Client: What chemical problem does this site pose for a binder?

Consultant: It mixes grease with positive charge. The target is a bacterial PIN domain-containing protein, and the surface in question offers F69, V71, A74, F85, M97, I99 and P100 alongside R75, R82, R86, R88, R96 and K104. A binder has to cover the greasy part without leaving the arginines and the lysine unanswered. Everything we say here about structure or binding comes from computed predictions; nobody has measured it.

Client: Here are the two chains, each numbered from its first residue.
Target sequence: MPRSVLLDTSFFLRFLNDENPLYANADGYFRHFLREEMTMFISTISIAEYCVGGDISELPLKNLQILPFNVSHARRTGEFARLVFRHRNKLDLVNRMIIPNDTKLFAQADIETNVFYYLSSDAESQKVYGLLRTLNAGPKFDFLNLNVPPSEAFGLLDLR
Starting binder sequence: SEERREAMEELLEETGNETLSVIYAELMEALDESDDDNDEELKEDLKAFFRSILEDQKATGGITEEEVEEIWSAFVAALQ

This is the structural model for those sequences.
């Protein structure tokens, strides 16, 4: 089965705007995933978020697999959320509203087979991910920070 | 508020949305595991989280617009 990545809304906001400071990184990641024949997922949650201000026809859906949010994802979301809320004093979050958004997508990426990566530009999301990993709660995937160029993420440093 | 939790559970069963039911159960467990029975910051966080799930379910057709406010009110009551 091919390796997979879940791309969140923040990726698409950068990838679809060539004047965005992170566009070059987003484009580089997208091209890398295509070259490696990786499956690129987009959650129905992320589609809904994008469509608040954008048009679904702008999304490169021909290159993406749509990932509906189901009951197994919901159960895992609740498990992650419970742990994050229980240990929230250990997080130095600027905006606590990211907890609902991230735990849903983390749960989807964790439940789905062969998702190796979650790609996001949100440093606060990375703090939530780090907490869960410290607690040995999963998730199984690696967090890729979109602020890091793909050549750095996958070049000589991509050894484990 | 056992009565309000029972009312919430009955509403979720009537609505038939399993996603909301499993999320509600985990959030109430988080509340029950809290070291502080009057942790208002936790309750506000749980409300924001549950509201986000409700809006997602409305957007994807899992519940109706009318159900959002009814379920929301019951959830807020269950936390008190």
């Amino acid at each position: 089965m091919p390796r997979s990545v879940l791309l969140d809304t923040s990726f698409f906001l950068r990838f679809l705007n060539d004047e965005n400071p992170l566009y070059a990184n987003a484009d580089g990641y997208f091209r890398h995933f295509l070259r490696e024949e990786m499956t690129m997922f987009i959650s129905t949650i992320s589609i809904a978020e994008y469509c608040v201000g954008g048009d679904i026809s702008e999304l490169p859906l021909k290159n993406l697999q749509i990932l509906p949010f189901n009951v197994s994802h919901a159960r895992r979301t609740g498990e992650f959320a419970r742990l994050v809320f229980r240990h929230r004093n250990k997080l130095d979050l600027v905006n606590r509203m990211i907890i609902p958004n991230d735990t849903k997508l983390f749960a989807q990426a964790d439940i789905e087979t062969n998702v190796f990566y979650y790609l996001s530009s949100d440093a606060e999301s990375q703090k939530v991910y780090g907490l869960l990993r410290t607690l040995n709660a999963g998730p199984k995937f690696d967090f890729l920070n979109l602020n890091v160029p793909p050549s750095e993420a996958f070049g000589l440093l991509d050894l484990r | 508020s056992e009565e309000r939790r029972e009312a919430m559970e009955e509403l979720l069963e009537e609505t038939g949305n399993e996603t909301l039911s499993v999320i509600y159960a985990e959030l109430m467990e988080a509340l029950d595991e809290s070291d502080d029975d009057n942790d208002e910051e936790l309750k506000e966080d749980l409300k924001a989280f549950f509201r986000s799930i409700l809006e997602d379910q409305k957007a994807t057709g899992g519940i109706t617009e009318e159900e959002v406010e009814e379920i929301w009110s019951a959830f807020v009551a269950a936390l008190q």

Consultant: The binder is an 80-residue minibinder that meets the target mainly through its helices 2 and 3. The running best is the template, and each design changes that.

Client: The first design makes two changes in binder helix 3, E41->A and A48->S. E41 forms a salt bridge with target R96, and A48 rests against target M97. Keep or toss, binding-wise?

Consultant: Either; predicted binding is about the same, and the template stays as it was. A41 has no steady target contact, while S48 still touches M97. The lost salt bridge probably matters little because binder D45 also pairs with R96.

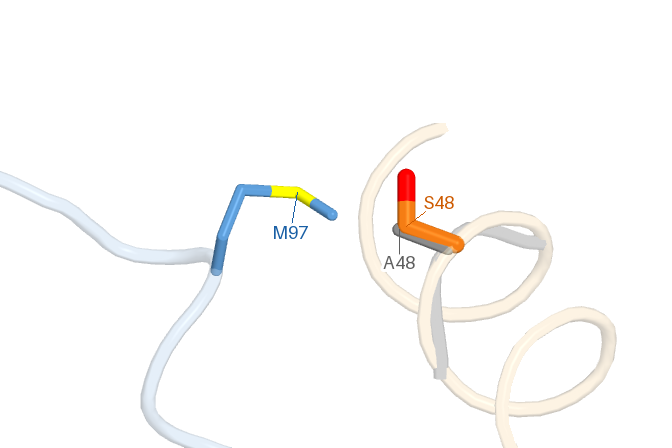
A48->S on the binder, with the old side chain in gray, the new one in orange and target M97 in blue. Dashes in these pictures mark polar contacts in a single prediction; the discussion ignores those that don't recur across predictions.

Client: Next, F49->Y with D56->S, both in helix 3. F49 sits among target T77, A81, F85, I99 and P100, and D56 forms a salt bridge with target K104. If you tried this pair in the binder, what outcome would you anticipate?

Consultant: A decline in predicted binding, so the template is kept. The model settles on no reliable placement for either new side chain. S56 cannot carry the negative charge that answers K104, which may contribute, but this design alone cannot divide the blame.

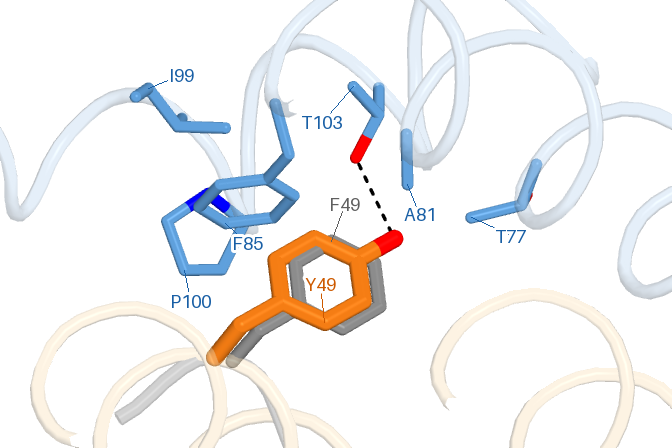
F49->Y on the binder, shown with target T77, A81, F85, I99, P100 and T103.

Client: A48->V, then, by itself. A48 touches only target M97. Is binding impaired?

Consultant: No, it's preserved, according to the prediction, and the template is unchanged. V48 keeps the same single contact with M97. A somewhat larger greasy side chain is apparently tolerated here, as the small polar serine was.

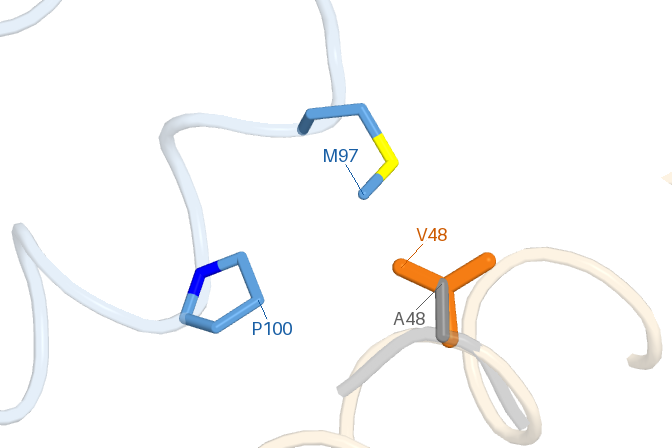
A48->V on the binder, shown with target M97 and P100.

Client: Now I23->V in helix 2 together with E41->D in helix 3. I23 lies against target A74 and T77, and E41 pairs with target R96. Summarise the binding consequence.

Consultant: Reduced predicted binding, and the template stays. Neither new residue gets a dependable position, so there are no new contacts to compare. Valine is smaller than isoleucine and may fill the greasy spot less well, but the two changes are not separated.

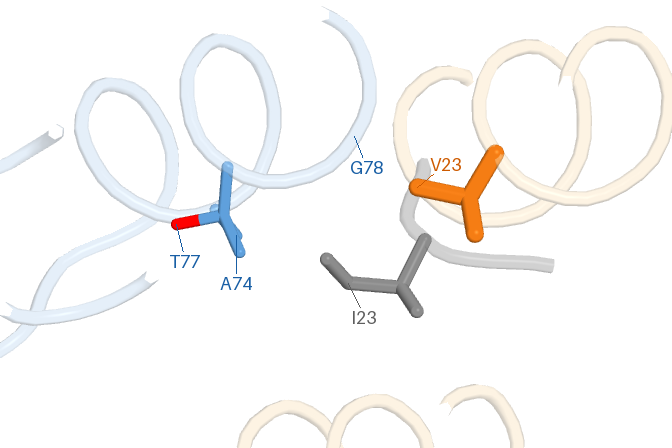
I23->V on the binder, shown with target A74, T77 and G78.

Client: E29->Q in helix 2. E29 lies against target R82. Keep or toss?

Consultant: Either; the prediction shows binding unaffected, and the template remains. Q29 still lies against R82. The side chain keeps nearly the same size but loses its charge, which is probably affordable because binder E26 and E33 both form salt bridges with R82.

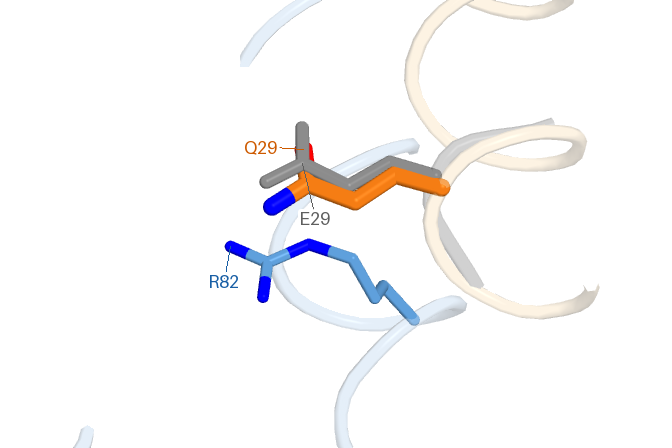
E29->Q on the binder, shown with target R82.

Client: S52->A in helix 3. S52 touches target P100 and hydrogen-bonds to target K104. What would you anticipate for binding?

Consultant: A predicted decline; the template is kept. The model gives A52 no trustworthy position. Alanine lacks the hydroxyl group, so it cannot replace the hydrogen bond to K104, and that is the likeliest reason.

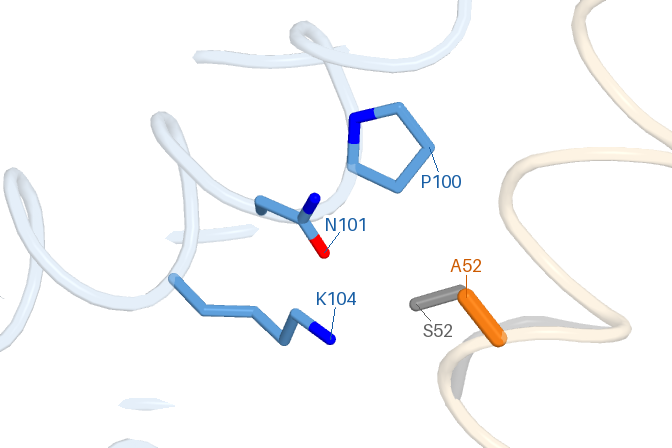
S52->A on the binder, laid onto the earlier design's pose, with target P100, N101 and K104.

Client: Back to position 49, this time F49->R. The phenylalanine touches target T77, A81, F85, I99 and P100. Is binding impaired?

Consultant: Yes, and by a wide margin in the predictions, so the template stays. No convincing placement emerges for R49. The likely reason is that a charged side chain suits this mostly greasy pocket poorly.

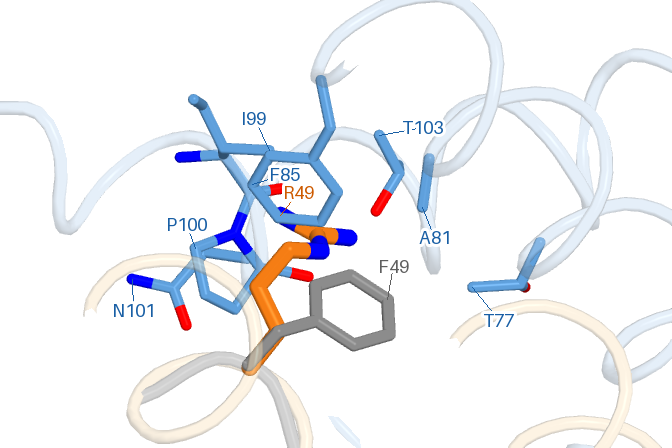
F49->R on the binder, laid onto the earlier design's pose, with target T77, A81, F85, I99, P100, N101 and T103.

Client: And F49->Y without any partner change? It replaces the same phenylalanine, with the same five target neighbours. Summarise the consequence for binding.

Consultant: Unaltered predicted binding, and the template is not replaced. Y49 keeps A81, F85, I99 and P100 and gains a hydrogen bond to target T103. It loses T77, and binder I23 also loses T77. Tyrosine keeps the aromatic ring, which probably explains the tolerance. It also shifts suspicion for the earlier pair towards D56->S, or towards the combination.

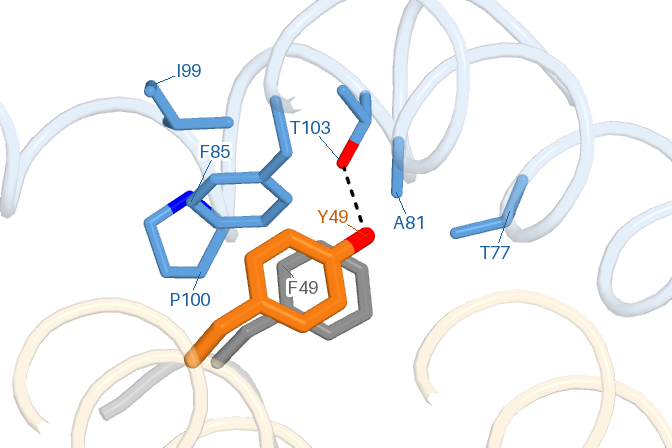
F49->Y alone on the binder, shown with target T77, A81, F85, I99, P100 and T103.

Client: E41->R reverses the charge at a position that forms a salt bridge with target R96. Keep or toss?

Consultant: Either; predicted binding is about the same, and the template carries on. R41 now sits near R96 with the same charge, and binder D45 loses its salt bridge with target R88. Both would be expected to hurt, so the contacts don't explain the neutral result.

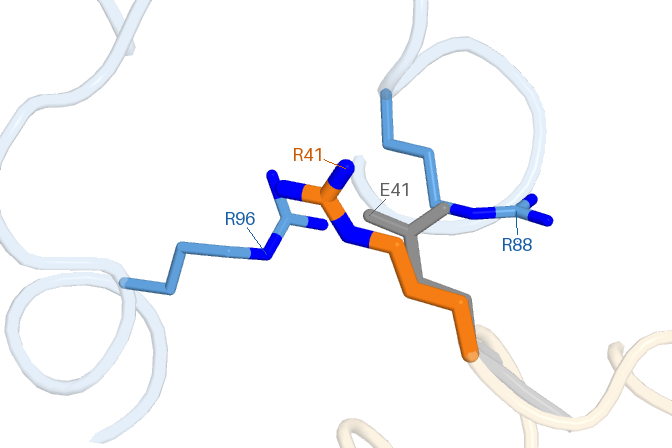
E41->R on the binder, shown with target R88 and R96.

Client: D45->Q in helix 3. D45 touches target F85 and forms salt bridges with target R88 and R96. What outcome for binding would you anticipate?

Consultant: A large improvement, as predicted, so Q45 enters the template. It hydrogen-bonds to R88 and to the backbone of R96, and it touches M97 as well as F85. Elsewhere, binder T60 gains target T44, while I23 loses T77 and S52 loses P100. Glutamine is longer than aspartate and still polar, which probably lets it combine hydrogen bonds with wider contact, at the cost of the charge.

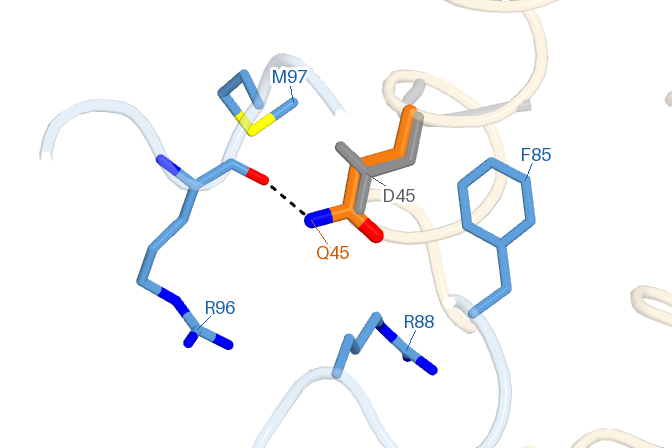
D45->Q on the binder, shown with target F85, R88, R96 and M97.

Client: On that template, A48->V returns, now with I53->L, also in helix 3. A48 makes only slight contact with target M97, and I53 lies against target K104. Is binding impaired?

Consultant: Not at all; it's predicted to be better, and both changes join the template. Yet V48 still only grazes M97, and L53 touches K104 less than I53 did. Binder I23 regains T77. The direct contacts don't account for the gain. A48->V was neutral alone on the earlier template, which hints at I53->L or the pairing without proving either.

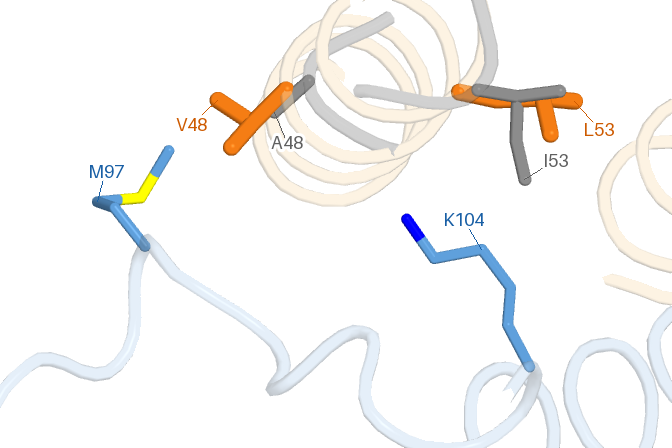
A48->V and I53->L on the binder, shown with target M97 and K104.

Client: E41->W now. In the current template, E41 rests against target M97. Summarise the binding consequence.

Consultant: Strongly reduced predicted binding; the template is kept. W41 reaches target R88 and I99, and F49 gains T77, but neighbouring binder residues lose out: L27 leaves F85, L42 leaves R88 and E44 leaves M97. The bulk of tryptophan probably disturbs a packing arrangement that smaller residues leave alone.

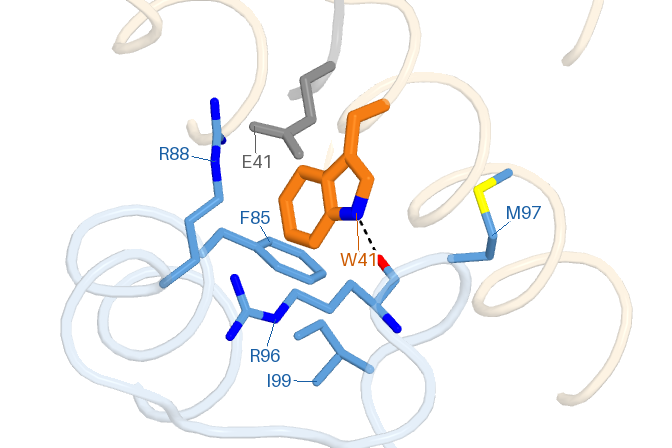
E41->W on the binder, shown with target F85, R88, R96, M97 and I99.

Client: Two changes again: D39->W in the loop before helix 3, and L53->G within that helix. D39 forms a salt bridge with target R88, and L53 lightly touches target K104. Keep or toss?

Consultant: Toss; predicted binding worsens greatly, and the template stands. Neither new residue is placed with any certainty. Tryptophan cannot supply D39's negative charge, and glycine tends to loosen a helix. Either could be responsible, and nothing here separates them.

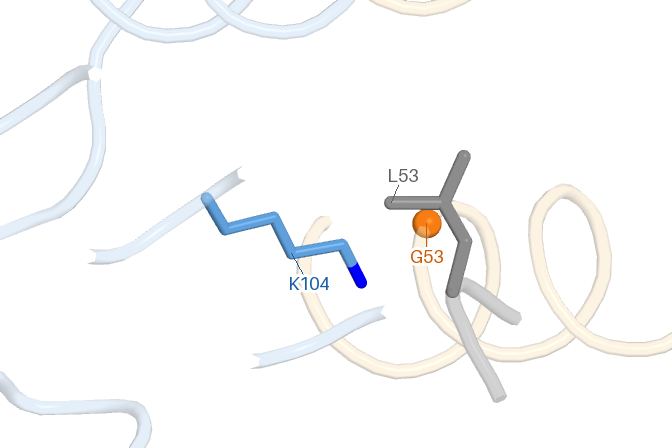
L53->G on the binder, shown with target K104.

Client: L42->F in helix 3. L42 lies against target F85 and R88. If you tried it, what would you anticipate?

Consultant: A steep decline in the predictions, so L42 stays in the template. F42 touches the same F85 and R88, while binder E26 loses its contact with target R82. The larger aromatic side chain may fit less well, but the contacts don't really explain so big a drop.

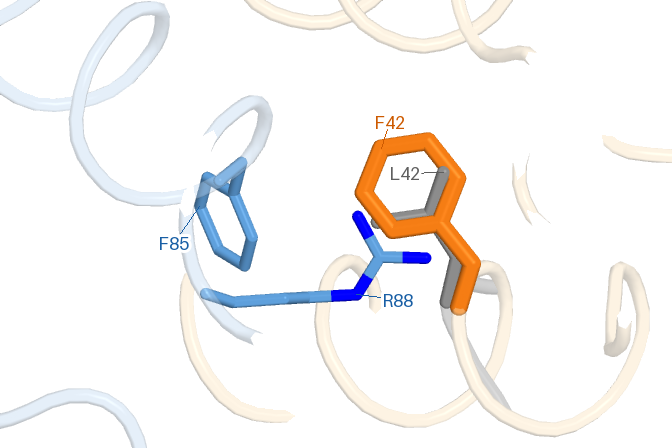
L42->F on the binder, shown with target F85 and R88.

Client: T19->E in helix 2. T19 touches target F69 and A74. Is binding impaired by this one?

Consultant: No; it's predicted to be enhanced, and E19 is carried forward. It keeps F69 and A74, adds N70 and V71, and hydrogen-bonds to the backbone of V71. Binder I23 also gains F69. The longer, polar side chain probably reaches more of the target than threonine does.

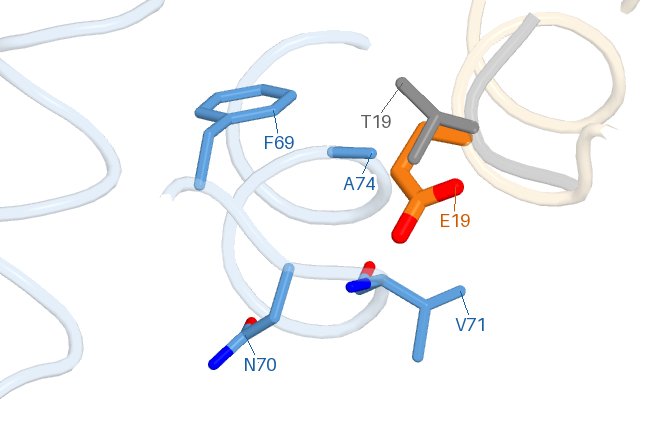
T19->E on the binder, shown with target F69, N70, V71 and A74.

Client: Last pair: L27->I in helix 2 and Q45->M in helix 3. L27 lies against target F85. Q45 hydrogen-bonds to target R88 and to the backbone of R96, and touches M97 and I99. Summarise the consequence.

Consultant: Much reduced predicted binding, and the template is retained. The model finds no secure position for I27 or M45. Methionine cannot replace glutamine's hydrogen bonds, a plausible reason, though L27->I came along and its share is unknown.

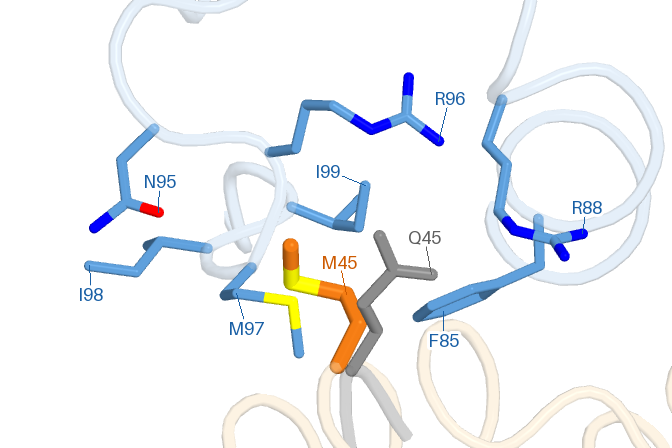
Q45->M on the binder, laid onto the earlier design's pose, with target F85, R88, N95, R96, M97, I98 and I99.

Client: So which design finishes as the best?

Consultant: The one carrying T19->E, D45->Q, A48->V and I53->L. It is predicted to bind far better than the start, with a confidently modelled interface.
Final binder sequence: SEERREAMEELLEETGNEELSVIYAELMEALDESDDDNDEELKEQLKVFFRSLLEDQKATGGITEEEVEEIWSAFVAALQ

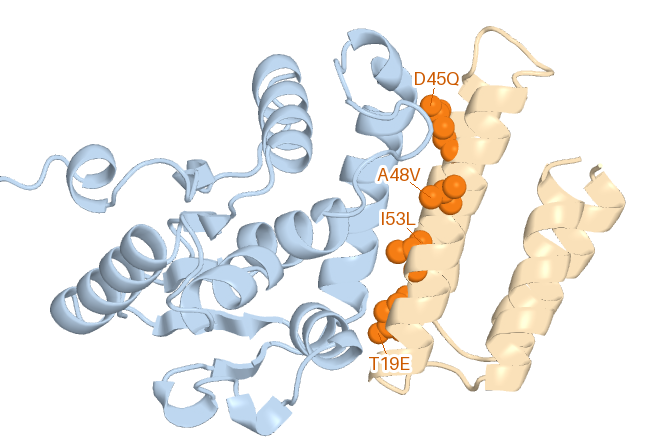
The whole final complex, with the target in pale blue, the binder in pale orange and the side chains that differ from the start as orange spheres.

Client: What does this target want from a binder, then?

Consultant: The predictions favor a greasy core edged with well-chosen polar groups. At 49 they favor an aromatic ring: F and Y score alike, while R is heavily penalised. At 42, leucine is preferred to phenylalanine. I23 and L27 also face greasy target residues and are best left alone, though each was changed only alongside something else.

Around that core, position 45 wants a side chain that can hydrogen-bond near R88 and R96, and Q is favored over D. Position 19 favors a long polar residue, E over T, beside V71. S52 seems to earn its place through its hydroxyl group near K104. D39 and D56 offer negative charge to R88 and K104, and keeping them is prudent, though neither was tested alone.

Some positions are forgiving. E29 can lose its charge, and 48 accepts small side chains. Position 41 tolerates even arginine, at least on the starting template, but tryptophan is strongly disfavored on the later one. At 53, leucine is a reasonable choice, with its own contribution unproven.

So avoid charge in the greasy pocket, avoid oversized aromatics at 41 and 42, and don't assume that every arginine needs its own salt bridge.